The target is thioredoxin from Hoyosellaceae: MPAIAQVGNSDFWTKVRDSEAAAIVEFWGPWCGLCRAFTPTLEQFAEDNASQLHVFGVHVGNEPDIAAEYGVTSTPTTLVFHQGKVVRTMKGVRSRAELDAELAEFL

The starting binder is an antibody Fv: VH: EVQLVQSGAELKKPGESLKISCKASGYDFTRRLIVWVRQMPGEGLEWMGSIYPRSSVTRYSLSFEGRVTFSVDKSTTTAYLQWSSLKVSDSAIYYCARFGKTKKGTTLLDPWGQGTLVTVSS VL: DIVMTQSPSSLSASVGDRVTITCRASQSIYNLLNWYQQKPGKAPKVLIYAATNLQSGIPSRFSGSGSGSHFTLTISSLQPEDFATYYCQELKKVNVVTFGQGTKVEIK

Folding the sequences together gives this model.
Amino acid sequence: MPAIAQVGNSDFWTKVRDSEAAAIVEFWGPWCGLCRAFTPTLEQFAEDNASQLHVFGVHVGNEPDIAAEYGVTSTPTTLVFHQGKVVRTMKGVRSRAELDAELAEFL
Amino acid sequence: EVQLVQSGAELKKPGESLKISCKASGYDFTRRLIVWVRQMPGEGLEWMGSIYPRSSVTRYSLSFEGRVTFSVDKSTTTAYLQWSSLKVSDSAIYYCARFGKTKKGTTLLDPWGQGTLVTVSS
Amino acid sequence: DIVMTQSPSSLSASVGDRVTITCRASQSIYNLLNWYQQKPGKAPKVLIYAATNLQSGIPSRFSGSGSGSHFTLTISSLQPEDFATYYCQELKKVNVVTFGQGTKVEIK
């Protein structure tokens, strides 16, 4: 299973904001227990849907400015970007079924 | 050398407006949040909120929302804290501080400005 | 919201004493705790970050320990210049800051 690609100040804008496909962005921190519980689910979701959408991570300790830009106050928080705009906000852990349902229109 | 230099002490009367400043130097001002902290006489440190200079996005603590305004001027690398109408209960020392990044991928407040004493009395 | 509680509120100690200050969080904050020192009339400065890491330029008599919800700051041999108020600060909520109420250390 491929690890979720990490983005930061140098590549967030081109890989996330400029993407034609939907970009799913998990805001996380290595100390976050809920993130460790959620990440395997998100990794599998990303692998299964790699031809339809992109999945990225933002480490909130390394990228506090990106977190501030999008009003992220807790981890995990997952934002869905489409055509340069946030179109979904998911706070907390999601099951695979919940991810599939929430993101169905991008699949 | 990263520095935050705050404007000088203020003596004001209730009902007057006030804008105090925090001049940043030695780093890219647009890439780090500025935090405002109040310390009332003889009391502890109290987070008021933050501003992200690049976009001017603000976060206020519930205690201060609607009571103060944060702003920035990117051309002078200066953050501002502002009251439209001061109260005697606003008498305190006000600090600015920068959200810094640690070697462990966490954050801390470093550096701090020297503080601005605001005294509001009739 | 996360409540940070320090103890004691104040203490008096002699030069050379070992001083321990505790900080409790109302929920687990992992290791996301910093310690600050504020001397009278001065701005705070960071001593310890991520619970246990000594900031550059801080004397080795300062150390931090703990994780989860219980943390300690220790001064192994108190010096006259350590007269100050000490604050813990959590950062579990992204870009949101909560301070403990402070512990004043007075030198006898």
């Amino acid at each position: 299973m491929p690890a979720i690609a990490q983005v930061g100040n140098s590549d967030f804008w081109t890989k996330v904001r400029d993407s034609e496909a939907a970009a799913i962005v998990e805001f996380w921190g290595p100390w976050c227990g809920l993130c460790r519980a959620f990440t395997p689910t998100l990794e599998q979701f990303a692998e299964d849907n790699a031809s339809q959408l992109h999945v990225f991570g933002v480490h909130v300790g390394n990228e506090p400015d990106i977190a501030a830009e999008y009003g992220v106050t807790s981890t995990p928080t997952t934002l869905v970007f489409h055509q340069g705009k946030v179109v979904r906000t998911m706070k907390g852990v999601r099951s695979r079924a919940e991810l599939d349902a929430e993101l169905a229109e991008f699949l | 050398e990263v520095q935050l230099v705050q404007s000088g002490a203020e003596l004001k009367k209730p009902g007057e407006s006030l804008k105090i400043s925090c001049k940043a130097s030695g780093y890219d001002f647009t890439r780090r949040l500025i935090v405002w902290v109040r310390q009332m006489p003889g009391e502890g440190l109290e987070w008021m909120g933050s501003i992200y200079p690049r976009s001017s996005v603000t976060r206020y603590s519930l205690s201060f929302e609607g009571r103060v305004t944060f702003s920035v001027d990117k051309s002078t690398t200066t953050a501002y804290l502002q009251w439209s109408s001061l109260k005697v209960s606003d008498s305190a020392i006000y600090y600015c501080a920068r959200f810094g990044k640690t070697k462990k991928g966490t954050t801390l407040l470093d550096p701090w400005g020297q503080g601005t004493l605001v005294t509001v009395s009739s | 919201d996360i409540v940070m509680t320090q103890s004691p509120s104040s203490l008096s100690a002699s030069v050379g004493d070992r001083v321990t200050i505790t900080c409790r969080a109302s929920q687990s904050i992992y290791n996301l705790l910093n310690w600050y020192q504020q001397k009278p009339g001065k701005a705070p400065k960071v001593l310890i970050y991520a619970a246990t890491n000594l900031q550059s330029g801080i004397p080795s008599r300062f150390s931090g320990s703990g994780s989860g919800s219980h943390f300690t700051l220790t001064i192994s041999s108190l010096q006259p210049e350590d007269f100050a108020t000490y604050y813990c600060q959590e950062l579990k909520k992204v870009n949101v800051v909560t301070f403990g109420q402070g512990t004043k250390v007075e030198i006898k």

The site spans the target's P30/W31 loop, the stretch from H59 to T75, and nearby N9, W13 and R17. Within that stretch, a helix carries P64, D65, A68 and E69.

Binder residues are marked HC (heavy chain) or LC (light chain) and numbered sequentially along each chain. All structures and outcomes here are computed rather than measured, with each effect inferred by comparing predicted interfaces. Each mutant is built on the current lead, the best design so far. Initially that is the starting Fv, which cannot be placed reliably on the target, so its contacts are unknown.

## Mutant 1

Does predicted binding go up, go down or stay flat after LC N95->S, in CDR-L3? Down. Serine is a shorter polar residue, but no trustworthy pose emerges to explain the drop.

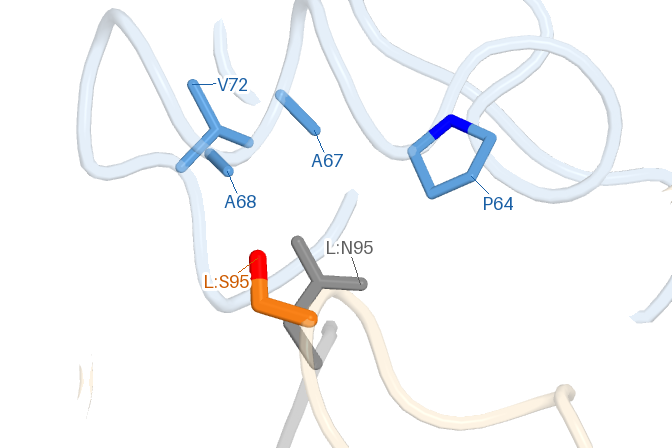
LC N95->S near target P64, A67, A68 and V72, with the old side chain gray, the new one orange and target residues blue. Here and below, any dashes link polar atoms that lie close in one sampled model; only those that persist from model to model count as bonds in the text.

## Mutant 2

Is HC R54->H/LC Y30->M/LC L32->T/LC V94->T bad news for binding? Yes, the prediction worsens. CDR-H2, CDR-L1 and CDR-L3 change together and the placement stays uncertain, so no single edit takes the blame.

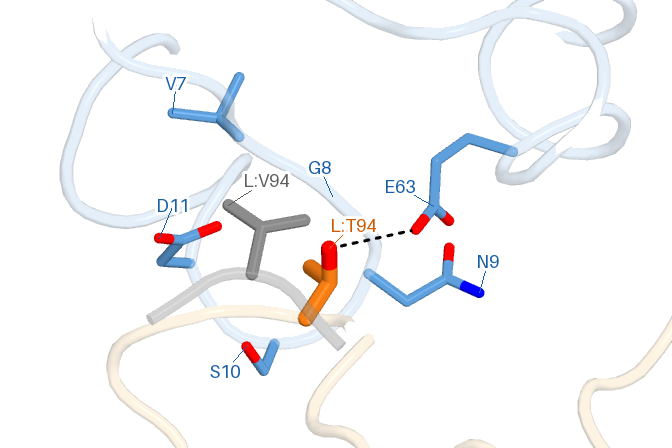
An overlay of LC V94->T, with target V7 to D11 and E63.

## Mutant 3

If only improvements are worth keeping, does HC R31->H/HC G105->Y/HC T107->G/LC L32->F qualify? It doesn't; modelled binding goes down. Adding rings and relocating a flexible CDR-H3 glycine leave the complex unsettled.

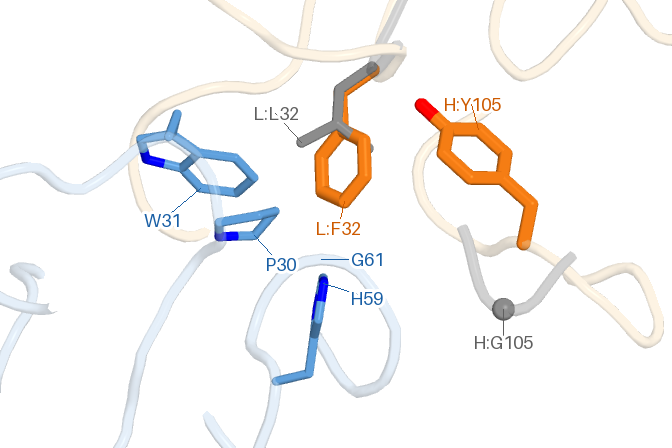
An overlay of LC L32->F/HC G105->Y, with target P30, W31, H59 and G61.

## Mutant 4

Would HC S55->Y, in CDR-H2, make the binder better? Probably not; it looks worse. Tyrosine needs much more room than serine, though the pose is too doubtful to establish crowding.

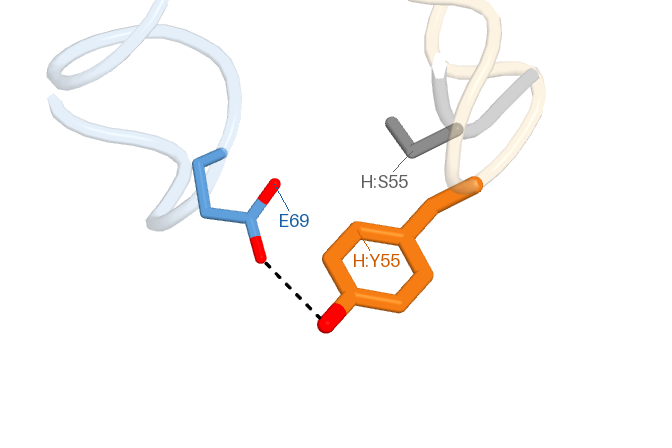
HC S55->Y beside target E69.

## Mutant 5

Which is predicted to bind more tightly, HC T106->M/LC N95->S or the current lead? The current lead. The LC serine loses again, now alongside a CDR-H3 methionine, and there is no dependable interface to inspect.

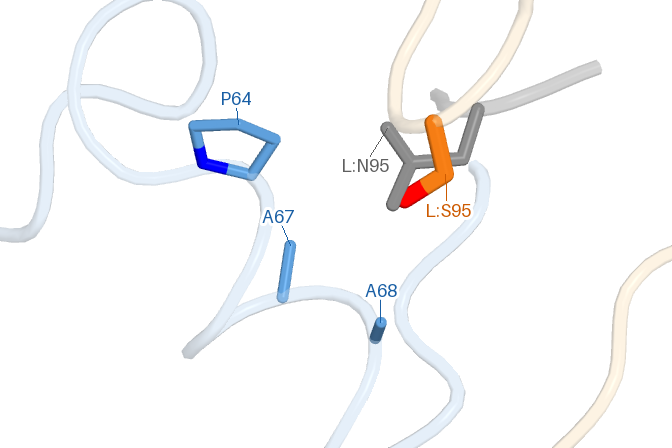
LC N95->S with target P64, A67 and A68.

## Mutant 6

Is LC Y30->R, in CDR-L1, a gain-of-affinity edit? No, it reduces predicted affinity. Trading an aromatic ring for a positive charge leaves the Fv without a clear placement.

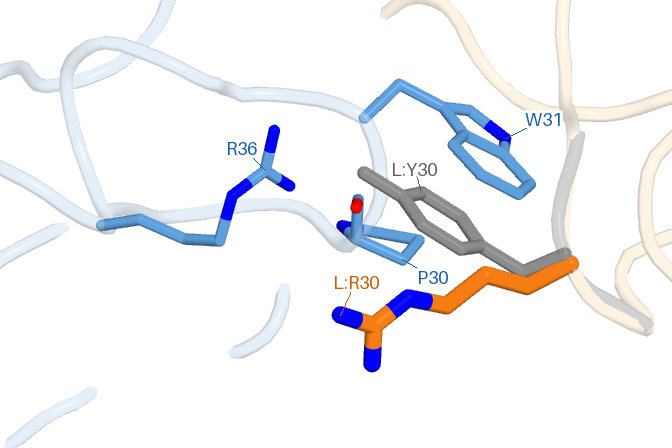
An overlay of LC Y30->R, with target P30, W31 and R36.

## Mutant 7

Up, down or flat: where does modelled binding go with HC K101->T/LC V94->I? Down. CDR-H3 loses a charge and CDR-L3 gains bulk, but the uncertain structure cannot tell us which matters.

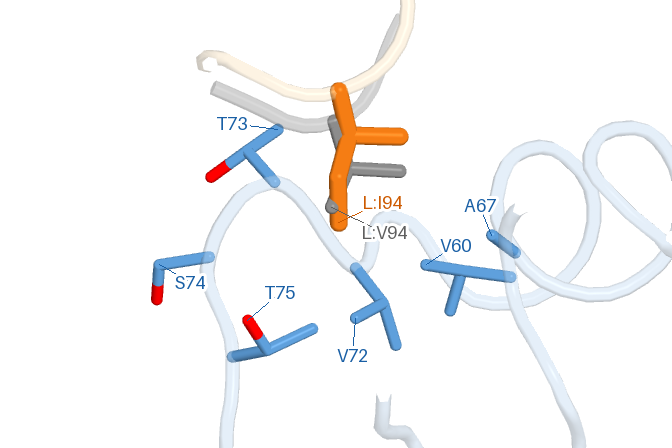
LC V94->I among target V60, A67 and V72 to T75.

## Mutant 8

Does LC N95->A spell trouble for binding? Yes, according to the prediction. Both alanine and serine trail asparagine, suggesting that its amide is useful, although this mutant also lacks a credible pose.

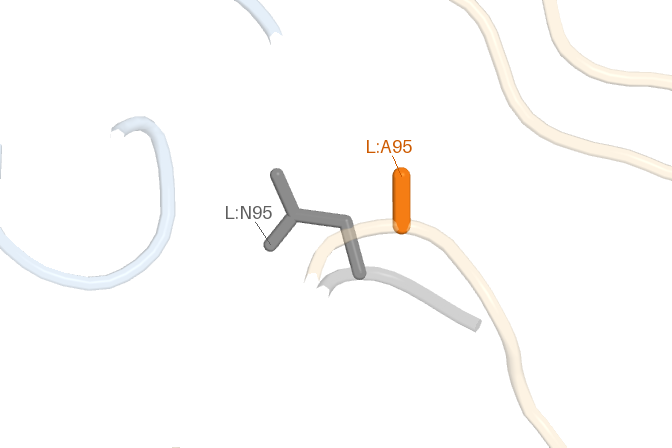
An overlay of LC N95->A, with no target residue close enough to draw.

## Mutant 9

On a budget that covers only gains, does HC R54->Y/LC L32->F make the cut? No, computed binding falls. The two new aromatics bring no convincing pose, and the starting Fv remains the current lead.

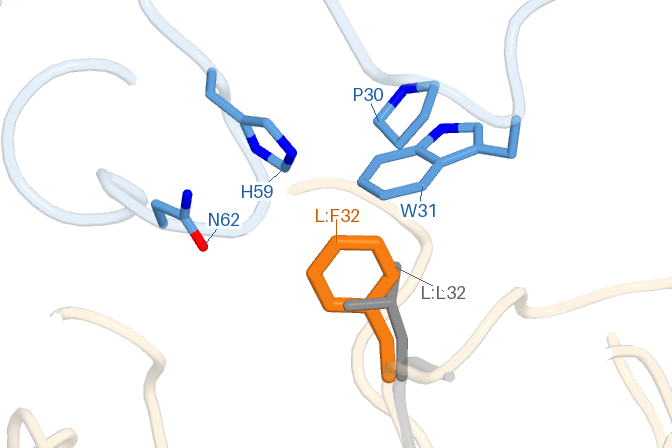
An overlay of LC L32->F, with target P30, W31, H59 and N62.

## Mutant 10

Would LC K92->S, in CDR-L3, improve the binder? Probably, yes: it looks far better and becomes the current lead.

The Fv now has a well-defined pose, in which LC S92 rests against target W31 and hydrogen bonds to it through the backbone. Lysine has the same backbone, so the likely benefit is that a small, neutral side chain lets the loop approach the bulky indole ring.

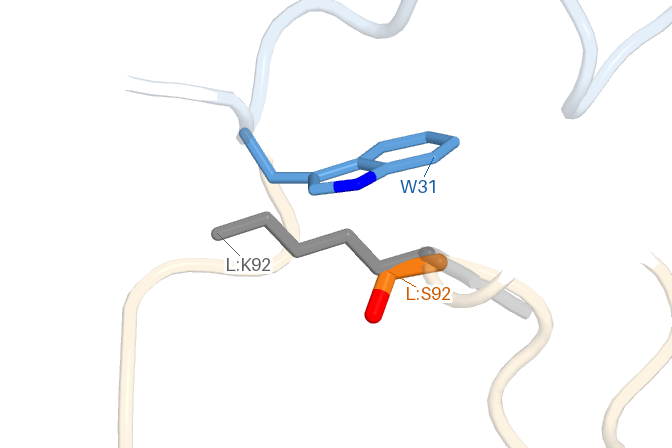
An overlay of LC K92->S, with target W31.

## Mutant 11

HC F99 lies against target P64, while LC S28 grazes target W31. Which should bind more tightly, HC F99->W/LC S28->P or the current lead? The prediction favors the mutant, and both edits carry forward.

Each new residue keeps its predecessor's contact. Elsewhere, HC K101 gains a hydrogen bond to target N9 and HC T107 meets target N62, while HC L33 loses target A68. The larger ring may adjust CDR-H3, or proline may stiffen CDR-L1; their contributions cannot be separated.

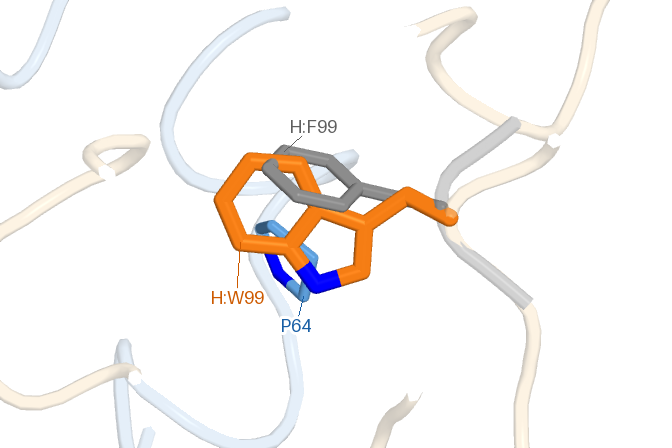
HC F99->W beside target P64.

## Mutant 12

HC L33 and LC N95 both contact target P64, the former also reaching target D65 and the latter hydrogen bonding to the proline's backbone. HC Y52 covers target D65, A68 and E69, hydrogen bonding to the last, and HC T106 skims target N62. Does HC L33->F/HC Y52->R/HC T106->S/LC N95->D gain affinity? No, predicted affinity drops sharply.

The pose becomes unreliable, plausibly because three residues holding the target helix change at once. Aspartate, for instance, cannot donate a hydrogen bond as asparagine does.

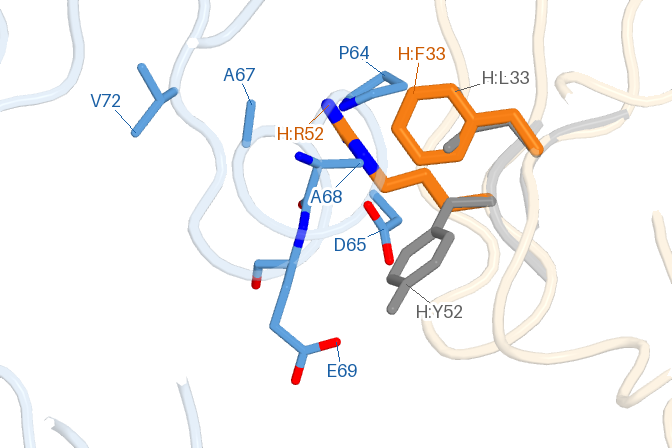
An overlay of HC Y52->R/HC L33->F, with target P64, D65, A68 and E69.

## Mutant 13

HC Y52 lies along the target helix and LC S92 against target W31, while HC V57 and HC G105 brush target A68 and N62, respectively. Is modelled binding up, down or flat after HC Y52->I/HC V57->F/HC G105->N/LC S92->E? Down, by a lot.

Again the placement turns uncertain. Losing the tyrosine's ring and hydroxyl is one possible cause, and putting a long, charged residue back at LC 92 is another.

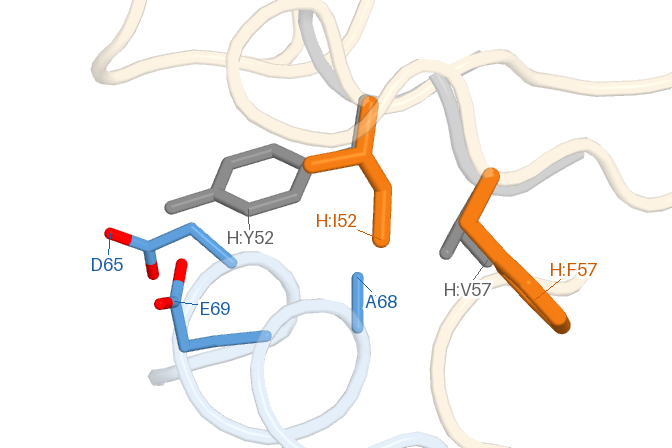
An overlay of HC Y52->I/HC V57->F, with target D65, A68 and E69.

## Mutant 14

HC R32 hydrogen bonds to target N9 and forms a salt bridge with target D65. LC Y30 leans on target P30 and W31 and hydrogen bonds to target R36. HC V57 and HC G105 still just reach target A68 and N62. Is HC R32->I/HC V57->N/HC G105->S/LC Y30->E bad news? No, it's good news for predicted binding, and all four edits join the current lead.

HC N57 now hydrogen bonds to the backbone of target A68, and HC S105 grazes target N62. HC I32 has no lasting contact, LC E30 keeps only target P30, and LC S92 loses its packing against target W31. The new bond may help, but with so much lost, the contacts don't fully explain the gain.

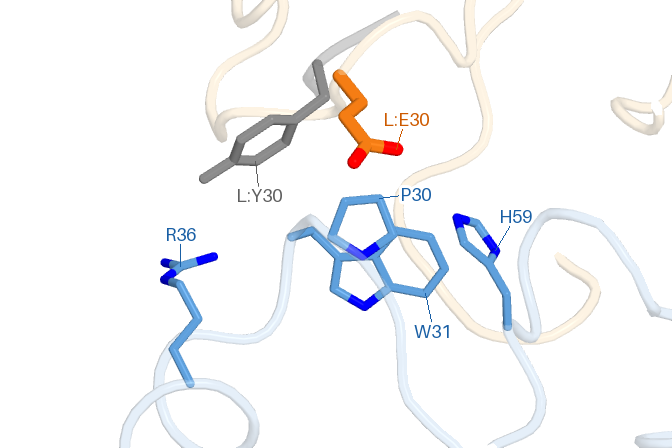
LC Y30->E with target P30, W31, R36 and H59.

## Mutant 15

HC L33 now sits against target P64, D65 and A68, and LC E30 against target P30. If we can afford only improvements, does HC L33->D/LC E30->D qualify? It doesn't; expected binding falls steeply.

No reliable pose remains. A likely reason is that a negative charge replaces a hydrophobic contact beside acidic target D65, although shortening LC E30 could contribute.

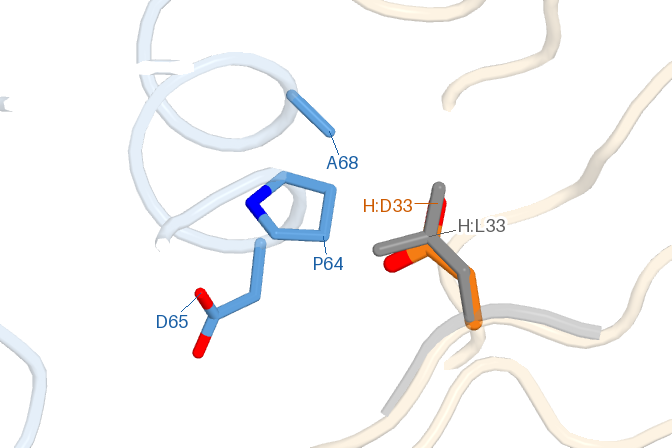
An overlay of HC L33->D, with target P64, D65 and A68.

## Mutant 16

LC L91 covers target G61, and the LC S92 backbone hydrogen bonds to target W31. Would LC L91->G/LC S92->E make a better binder? Probably not; it looks far worse.

LC E92 keeps that bond and contacts target P30 and W31, while HC R59 gains a bond to the backbone of target T73. However, LC G91 hardly reaches target G61, LC L32 loses target P30 and W31, and HC T107 loses target N62. Removing the leucine may leave a gap, and the glutamate may displace its neighbors.

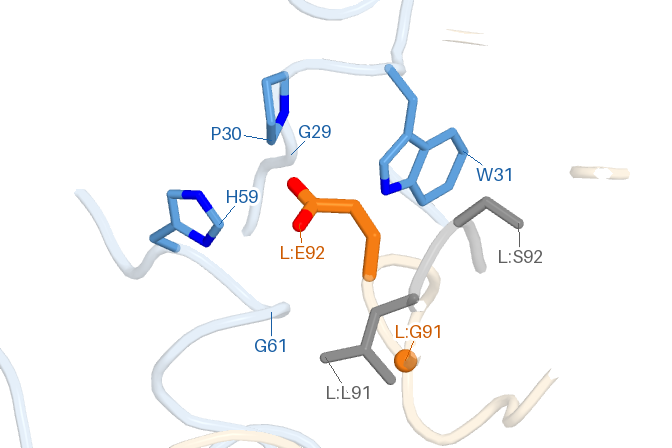
LC S92->E/LC L91->G with target P30, W31, H59 and G61.

## Mutant 17

HC Y52 spans target D65, A68 and E69, while HC S55 lightly touches target A68. Which is modelled as the tighter binder, HC Y52->N/HC S55->L or the current lead? The current lead.

HC N52 only skims target A68 and E69, and the tyrosine's hydrogen bond is gone. HC L55 settles against target E69, but apparently cannot make up for the missing ring.

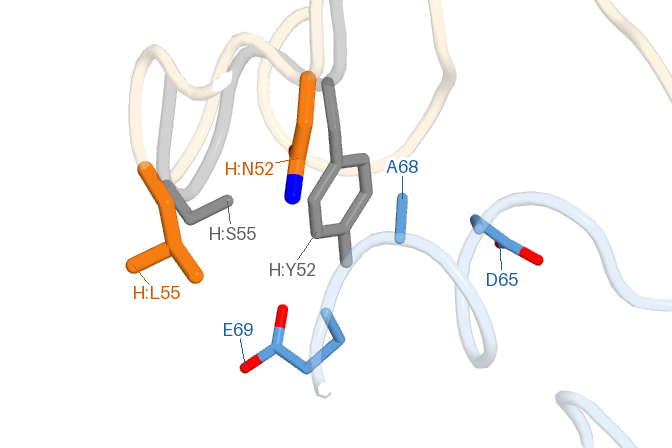
HC Y52->N/HC S55->L with target D65, A68 and E69.

## What this target wants

The best design overall carries HC R32->I/HC V57->N/HC F99->W/HC G105->S/LC S28->P/LC Y30->E/LC K92->S. It has a confidently modelled interface and is predicted to bind far better than the start.

Its sequence is: VH: EVQLVQSGAELKKPGESLKISCKASGYDFTRILIVWVRQMPGEGLEWMGSIYPRSSNTRYSLSFEGRVTFSVDKSTTTAYLQWSSLKVSDSAIYYCARWGKTKKSTTLLDPWGQGTLVTVSS VL: DIVMTQSPSSLSASVGDRVTITCRASQPIENLLNWYQQKPGKAPKVLIYAATNLQSGIPSRFSGSGSGSHFTLTISSLQPEDFATYYCQELSKVNVVTFGQGTKVEIK

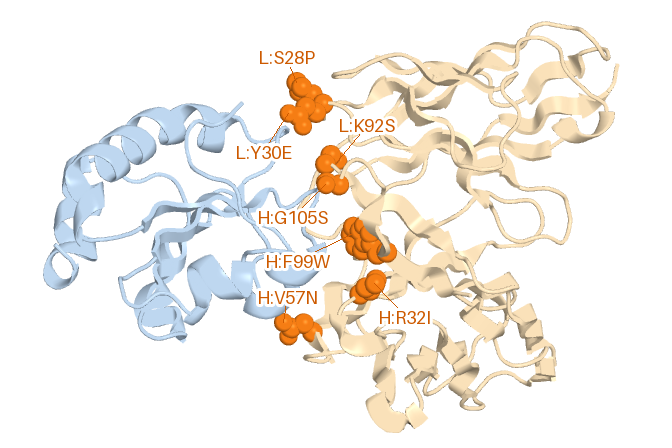
The whole final complex, with the target pale blue, the binder pale orange and side chains that differ from the start as orange spheres.

Along the target helix, the predictions favor hydrophobic and aromatic cover: leucine at HC 33, tyrosine at HC 52 and tryptophan at HC 99. Asparagines at HC 57 and LC 95 add hydrogen bonds to the helix backbone. Positive side chains complement the nearby acids, with HC R54 pairing with target E69 (despite sitting near target R17) and HC K101 with target E63.

Beside target W31, they favor a small, neutral serine at LC 92, the only gain traced to a single edit. Medium-sized side chains complete the fit: LC L32 on target P30, W31 and H59, LC L91 on target G61, LC V94 on target V60, T73 and S74, and HC T107 on target N62 and P64.

The predictions argue against shrinking LC N95 or placing long, charged residues at LC 92. They also disfavor an acid at HC 33, glycine at LC 91 and the loss of HC Y52, though those three warnings, like the one against glutamate at LC 92, rest on mutants with several edits.